Designing a minibinder for a bacterial CHRD domain-containing protein

Target, a bacterial CHRD domain-containing protein or one domain of it: MSMDQSHTSEVTLDGAHEVPPTGSAASGSGTIMIAADKSVSGTVNTRGIQGKVAHIHEGALGKNGPVLIPLQKTGDDTWVVPAGAKLTDAQYASYMAGNLYVNVHSATNPAGEIRGQLLP

Starting minibinder, 92 residues: RPVFIEYEGVTVRLRAADEIRREVRRFGGIAPILEVEDDDGRVVQVQYFLDGSPLSAQVQIRDPDDDDDDYDETAAFFRWDERRERFVRERQ

Here is the predicted structure of the unmutated complex.
Amino acid sequence: MSMDQSHTSEVTLDGAHEVPPTGSAASGSGTIMIAADKSVSGTVNTRGIQGKVAHIHEGALGKNGPVLIPLQKTGDDTWVVPAGAKLTDAQYASYMAGNLYVNVHSATNPAGEIRGQLLP
Amino acid sequence: RPVFIEYEGVTVRLRAADEIRREVRRFGGIAPILEVEDDDGRVVQVQYFLDGSPLSAQVQIRDPDDDDDDYDETAAFFRWDERRERFVRERQ
């Protein structure tokens, strides 16, 4: 009877998707799951970057926006969505519109070095 | 005693460094985002984290006055300097 659906976003992060593009040779990949109750989970792995922080942000392709969920760093190249992370109704609508992204920030690119959109 | 970060014309009043450090440790090396709006309507987000050192911070500033749907965004990292008892901007 539930209209509940889970969504899995397979994400690829690169410098070309940053705004402005960074030209970085680093990359990332991840799986982010959004459950029907709007809970968020998942992981992101990176290569070729000394990431300091990583986030899920609000923002359409080609645009920047606020941090929504800071990711927890679990290794030099490993990031996880922290337990209990959840989207609001408005943020879930943004997700369904393709207007959330994940990125990784570094000392040389404090506004972000590599980025990928979270697509439902 | 409160600590301040000044960045791009914004002054952010922070809690004492030991209180921030305890909060970051409680949340597994990250803290909830602190969000403030300055007198000019800019939105400032601050994230504290551990980075192989006792305490670090990222500051991001977004100016919502941009009419073309692009946010003007700047960001920088800061590191707590134990000897000086303040956050110092890290070089890129």

The site on the target combines strand residues, including Lys52, Val53, His55 and His105, with loops at Lys63 to Val67 and Ser106 to Ala111. The binder meets it with strands 4, 5 and 6 and several loops.

Nothing here is measured in a lab: a prediction model computes the structures, and its rating of each interface decides the outcomes. Each variant is compared with the parent sequence, the best design up to that point.

1. What happens with methionine in place of Gln47 and valine in place of Phe77? The variant scores far below the parent sequence. In the parent, Gln47 on strand 4 touches target Val53 and hydrogen bonds to target His55, while Phe77 on strand 6 rests against the target's Lys52, Val53, His105, Ser106, Ala107 and Pro110. The variant cannot be placed reliably on the target, so its contacts are unknown, and neither mutation can be singled out.

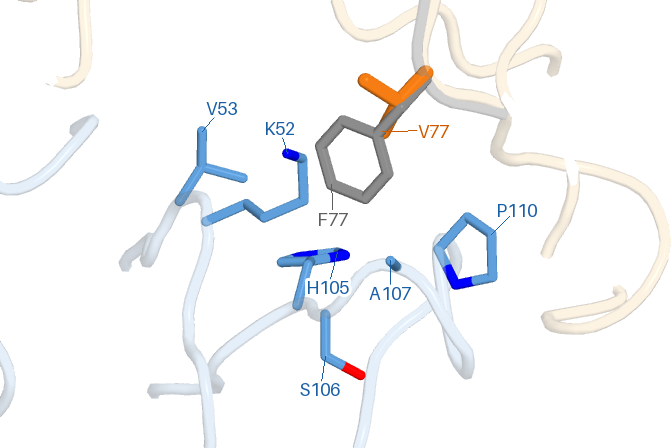
Valine (orange) in place of Phe77 (gray), overlaid on the parent's pose, with target residues including Val53, His105 and Pro110 in blue. The close-ups each come from a single predicted structure, whose polar contacts are dashed; the text follows the consensus of the predictions, so the two can differ.

2. How does the binder fare with alanine in place of Asp70 and glycine in place of Ala76? It is predicted to bind much more weakly. Loop position 70 loses a faint contact with target Lys63, and position 76 still grazes target Pro110. Binder Tyr71 gains contact with target Gly65 and Pro66, while binder Gln47 leaves target Val53. These shifts hardly explain so large a drop, though flexible glycine may destabilize strand 6.

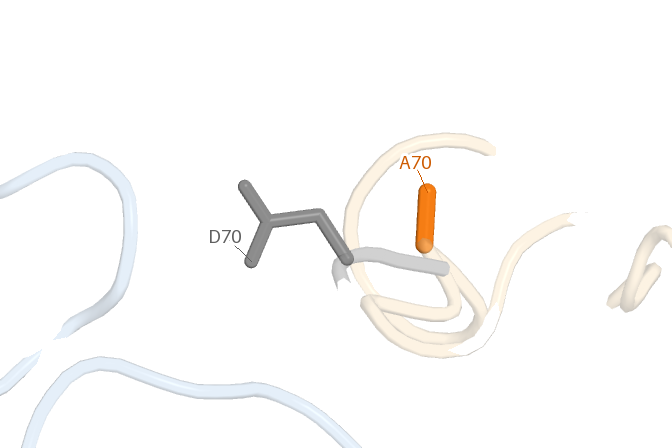
Alanine in place of Asp70, with the parent overlaid on the new pose and no target residue near enough to draw.

3. What does leucine in place of Gln45 do? Predicted binding is far weaker. The glutamine, on strand 4, lies against target Pro66 and Val67 and hydrogen bonds to the Val67 backbone. Leucine is similar in size, yet gives no dependable pose, which suggests that the hydrogen bond matters.

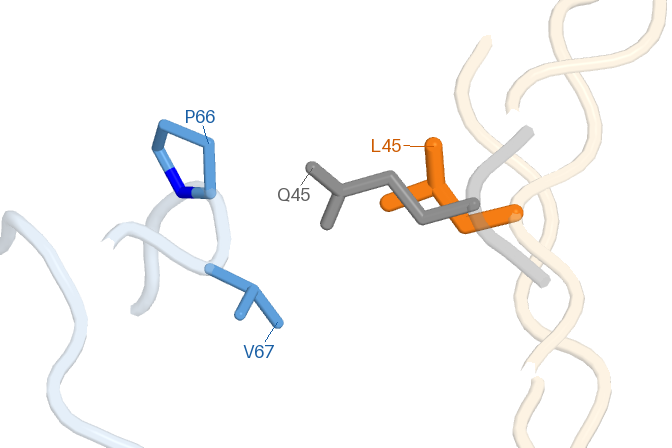
Leucine in place of Gln45, with target Pro66 and Val67.

4. What about histidine in place of Phe77? This variant scores far below the parent sequence, and its position on the target is uncertain. Histidine keeps a ring, but a smaller, more polar one that probably suits target Val53 and Pro110 less well.

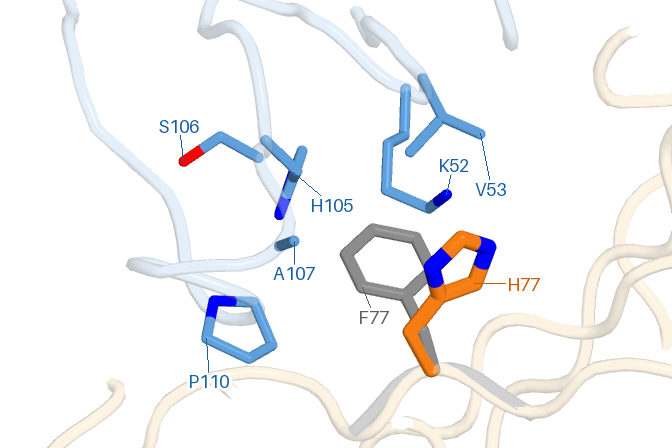
Histidine in place of Phe77, set on the parent's pose near target Val53, His105 and Pro110.

5. What follows from leucine in place of Gln47 and isoleucine in place of Phe77? The pair is predicted to bind much more weakly, and no reliable complex emerges. Leucine cannot hydrogen bond to target His55, and isoleucine, though nonpolar, lacks phenylalanine's flat face. Either loss could be responsible.

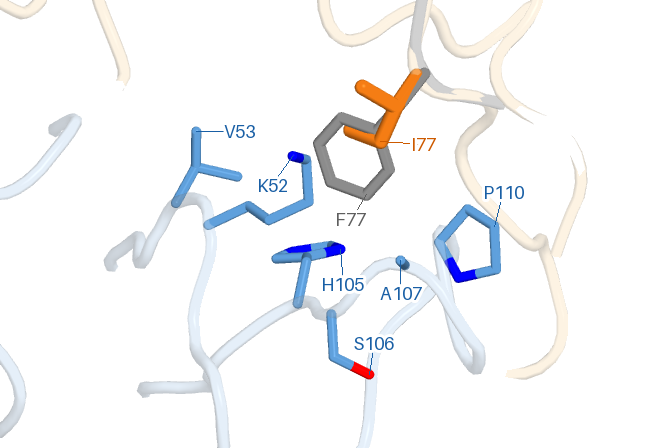
Isoleucine in place of Phe77, overlaid on the parent's pose beside target Lys52, Val53 and His105.

6. How does proline in place of Phe77 compare? It scores far lower, with no settled binding position. Proline is unlikely to span the patch from target Val53 to Pro110, and its constrained backbone may also distort strand 6.

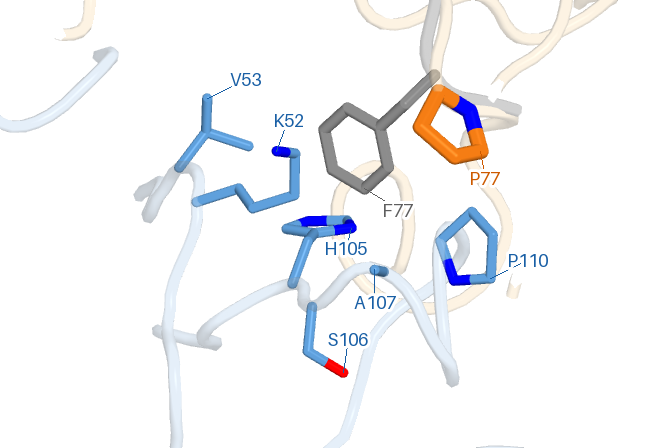
Proline in place of Phe77, shown in the parent's pose with target Val53, His105 and Pro110.

7. What comes of valine in place of Phe49 and glutamine in place of Phe77? The variant is predicted to bind far more weakly. In the parent, Phe49 on strand 4 joins Phe77 in covering target Lys52 and Val53. Removing both rings plausibly strips away that cover, but the new pose is too uncertain to show it.

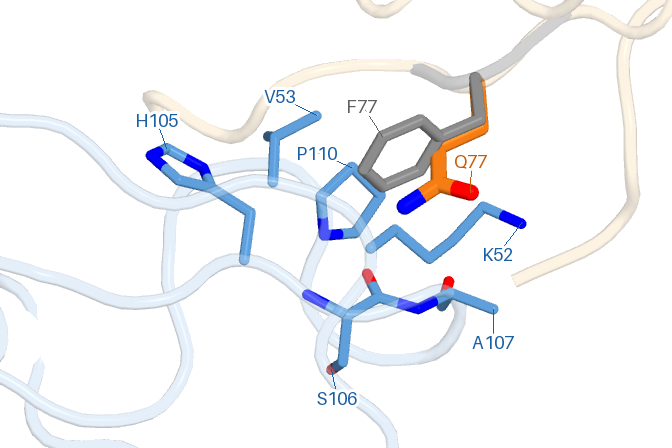
Glutamine in place of Phe77, set on the parent's pose by target Lys52, Val53 and Pro110.

8. And tryptophan in place of Phe77? It scores far below the parent sequence and yields no trustworthy pose. The larger ring system may not fit between target Val53, His105 and Pro110. Taken with the histidine result, this suggests that aromatic character alone is not enough.

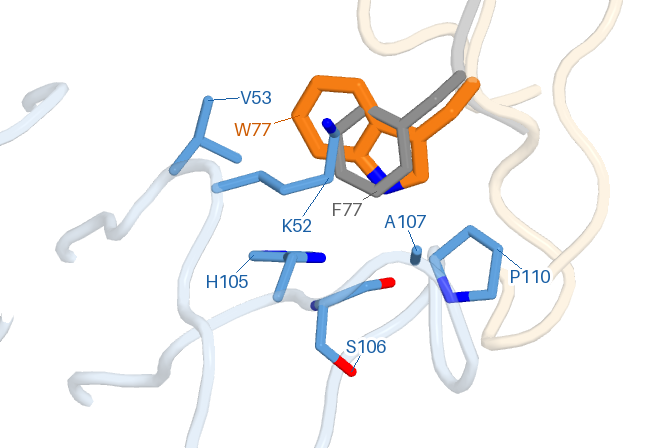
Tryptophan in place of Phe77, overlaid on the parent's pose with target Val53, His105 and Pro110.

9. What is the effect of leucine in place of Ala75? Modelled binding becomes much weaker. The alanine, on strand 6, tucks its methyl group against target Pro110 and Ala111. Leucine may crowd that loop, although the variant's placement is too doubtful to confirm this.

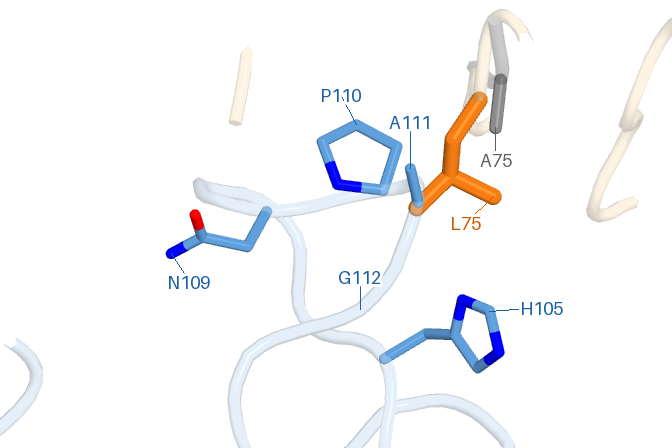
Leucine in place of Ala75, in the parent's pose near target His105, Pro110 and Ala111.

10. How do aspartate in place of Gln45 and methionine in place of Gln47 perform together? They score far below the parent sequence, leaving the complex unresolved. Aspartate is shorter than glutamine and lacks its hydrogen bond donor, and methionine is largely nonpolar. The bonds to the target's Val67 backbone and His55 are probably both at risk.

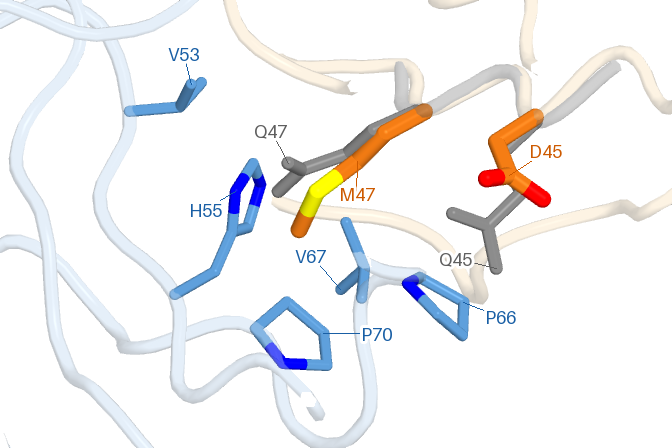
Aspartate in place of Gln45 and methionine in place of Gln47, set on the parent's pose with target Val53, His55, Pro66 and Val67.

11. What does histidine in place of Phe49 change? The binder is predicted to bind much more weakly, and where it sits becomes unclear. Target Val53 and the hydrocarbon stem of target Lys52 likely prefer the nonpolar phenyl ring, a reading that also fits variant 7.

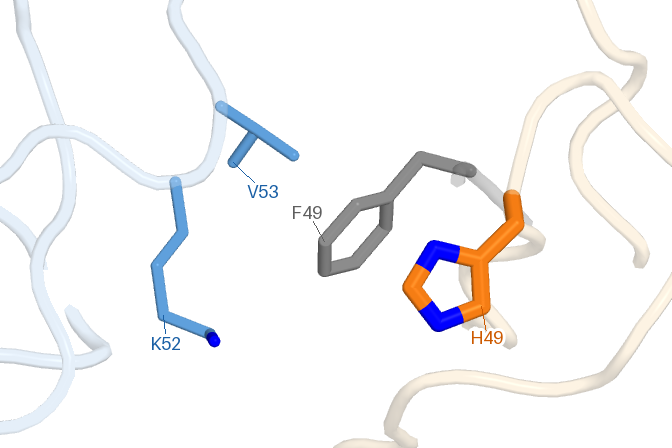
Histidine in place of Phe49, overlaid on the parent's pose beside target Lys52 and Val53.

12. What happens with lysine in place of Gly28 and tyrosine in place of Ala75? The result is far below the parent sequence. Tyr75 keeps alanine's partners, reaches target His105 and hydrogen bonds to target His57, and other new contacts appear nearby. However, loop position 28 loses its backbone hydrogen bond to target Gln72, binder Gln47 leaves target Val53, and binder Phe77 leaves target Ser106 and Ala107. The gains apparently fail to offset the losses, though the two mutations' effects cannot be separated.

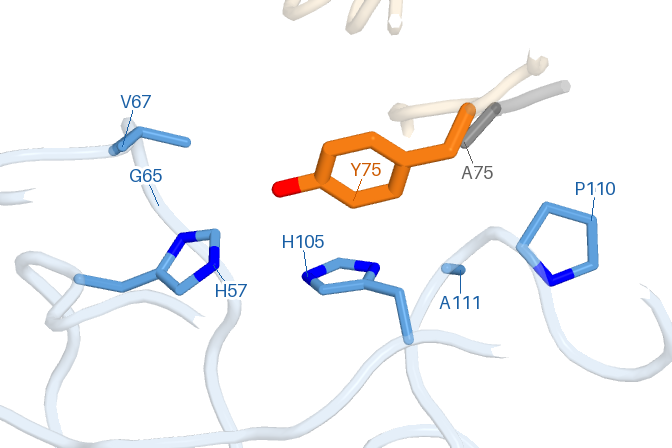
Tyrosine in place of Ala75, with target His57, His105, Pro110 and Ala111.

13. Where do lysine in place of Arg62 and isoleucine in place of Phe77 lead? Predicted binding weakens greatly, so the starting design remains the parent sequence. Arg62, on strand 5, lies over target Gly65 and Pro66, and the variant has no reliable pose to compare. Since lysine keeps the charge, the missing Phe77 ring is the likelier cause, but neither mutation is tested alone.

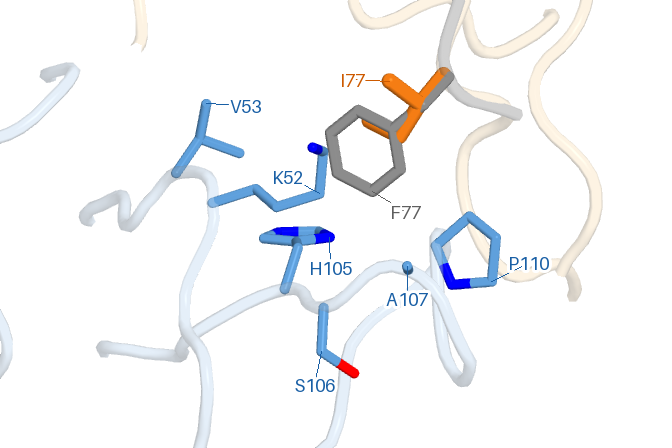
Isoleucine in place of Phe77, in the parent's pose with target Val53, His105 and Pro110.

14. How does phenylalanine in place of Gln58 fare? It is predicted to bind more tightly and becomes the parent sequence. The glutamine, on strand 5, hydrogen bonds to target His105 and the backbone of target Pro110. The ring instead nestles against target Val53, His55 and His105, and binder Gln60 gains a hydrogen bond to the backbone of target Gly65. Covering the valine and histidines seems to be worth more than the polar bonds given up.

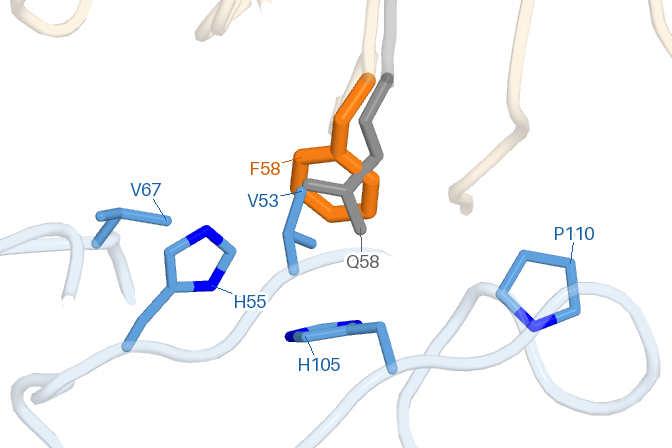
Phenylalanine in place of Gln58, with target Val53, His55 and His105.

15. What do glutamate in place of Phe4 and leucine in place of Arg62 do? This variant scores above the parent sequence, and both mutations are carried forward with Phe58. Position 4, on strand 1, has no lasting target contact before or after. Leu62 keeps arginine's contacts with target Gly65 and Pro66, an uncharged surface that may suit it better. Binder Leu34 takes over from Ile33 at target Val67, and binder Asp70 meets target Lys63 and hydrogen bonds to the backbone of target Asn64. Binder Ile30 leaves target Pro70, and the Gln60 bond disappears. Either mutation may account for the gain.

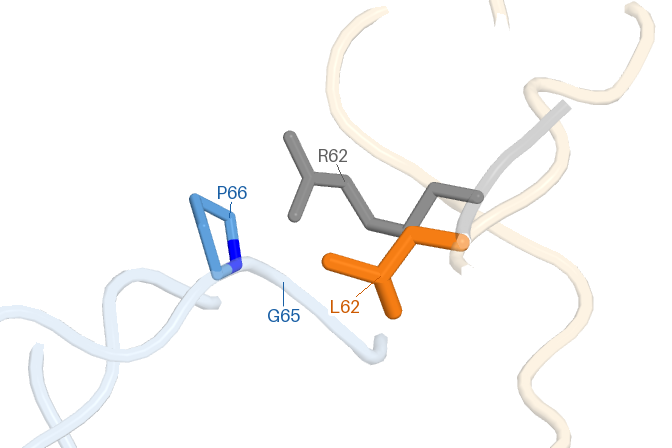
Leucine in place of Arg62, with target Gly65 and Pro66.

16. What about alanine in place of Asp69 and aspartate in place of Tyr71? The variant is predicted to bind more weakly and is set aside. In the parent, loop residue Asp69 only brushes target Lys63 and Asn64, while Tyr71 on strand 6 rests on target Gly65. Neither replacement holds a contact, and neighboring Asp70 loses its own. Although the Gln60 bond returns, a looser grip on this target loop may explain the decline.

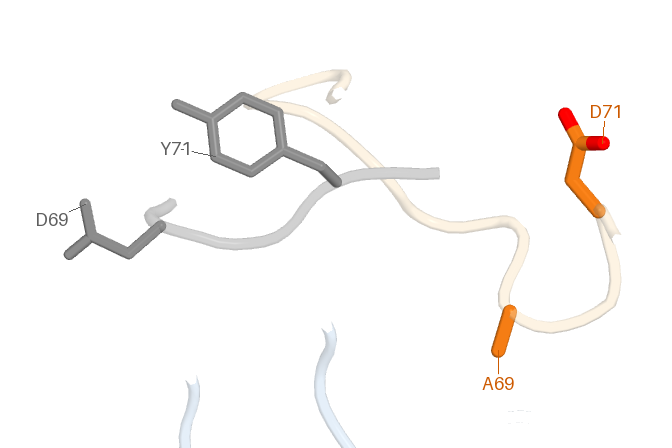
Alanine in place of Asp69 and aspartate in place of Tyr71, with the parent overlaid on the new pose and no target residue within drawing range.

17. How do glutamate in place of Asp68 and glutamine in place of Glu73 compare? They score about level with the parent sequence, which is retained. Loop position 68 gives up a marginal contact with target Lys63. On strand 6, Gln73 stays against target Asn64 and Ala111 and adds a hydrogen bond to Asn64. Both mutations are modest, and the extra bond brings no evident net benefit.

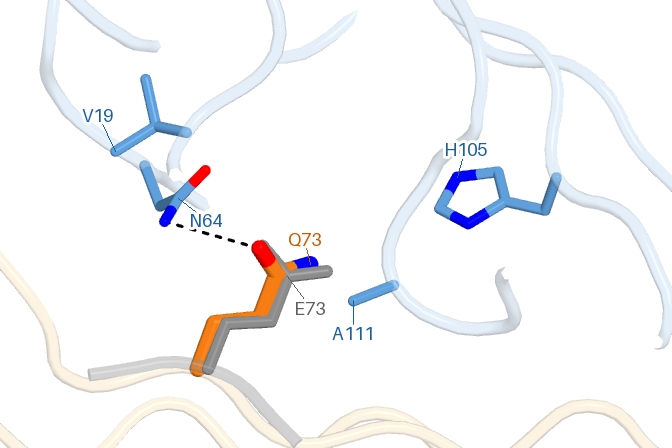
Glutamine in place of Glu73, with target Asn64, His105 and Ala111.

The best design is variant 15, which carries glutamate in place of Phe4, phenylalanine in place of Gln58 and leucine in place of Arg62. It scores far above the starting design, and its interface is predicted with confidence.

Final sequence: RPVEIEYEGVTVRLRAADEIRREVRRFGGIAPILEVEDDDGRVVQVQYFLDGSPLSAFVQILDPDDDDDDYDETAAFFRWDERRERFVRERQ

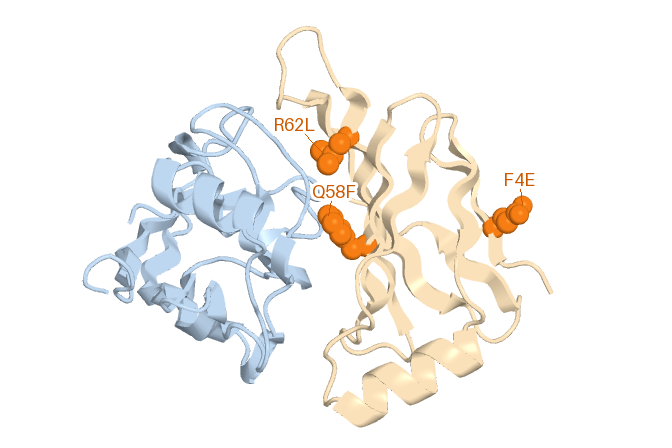
The final complex, with the target in pale blue, the binder in pale orange and the mutated side chains Glu4, Phe58 and Leu62 as orange spheres.

The predictions favor a binder with phenylalanines at positions 49, 58 and 77, together covering the target's Lys52, Val53, His55, His105 and Pro110. Beside these rings they favor glutamines at 45 and 47, hydrogen bonded to the target's Val67 backbone and His55, and a small alanine at 75. Along the target loop from Lys63 to Pro66, the preferred design uses Leu62, Asp70 and Tyr71, though the evidence for each comes from paired mutations. Acidic binder residues also form salt bridges, Asp51 and Glu90 with target Lys52 and Asp67 with target Lys63, but their value is untested.

The predictions disfavor every replacement tried for Phe77 or Phe49, aromatic ones included, as well as variants that give up either glutamine or add bulk at 75. Polar contacts are best judged one position at a time, since trading hydrogen bonds for a nonpolar side chain is predicted to tighten binding at 58 and to weaken it greatly at 45.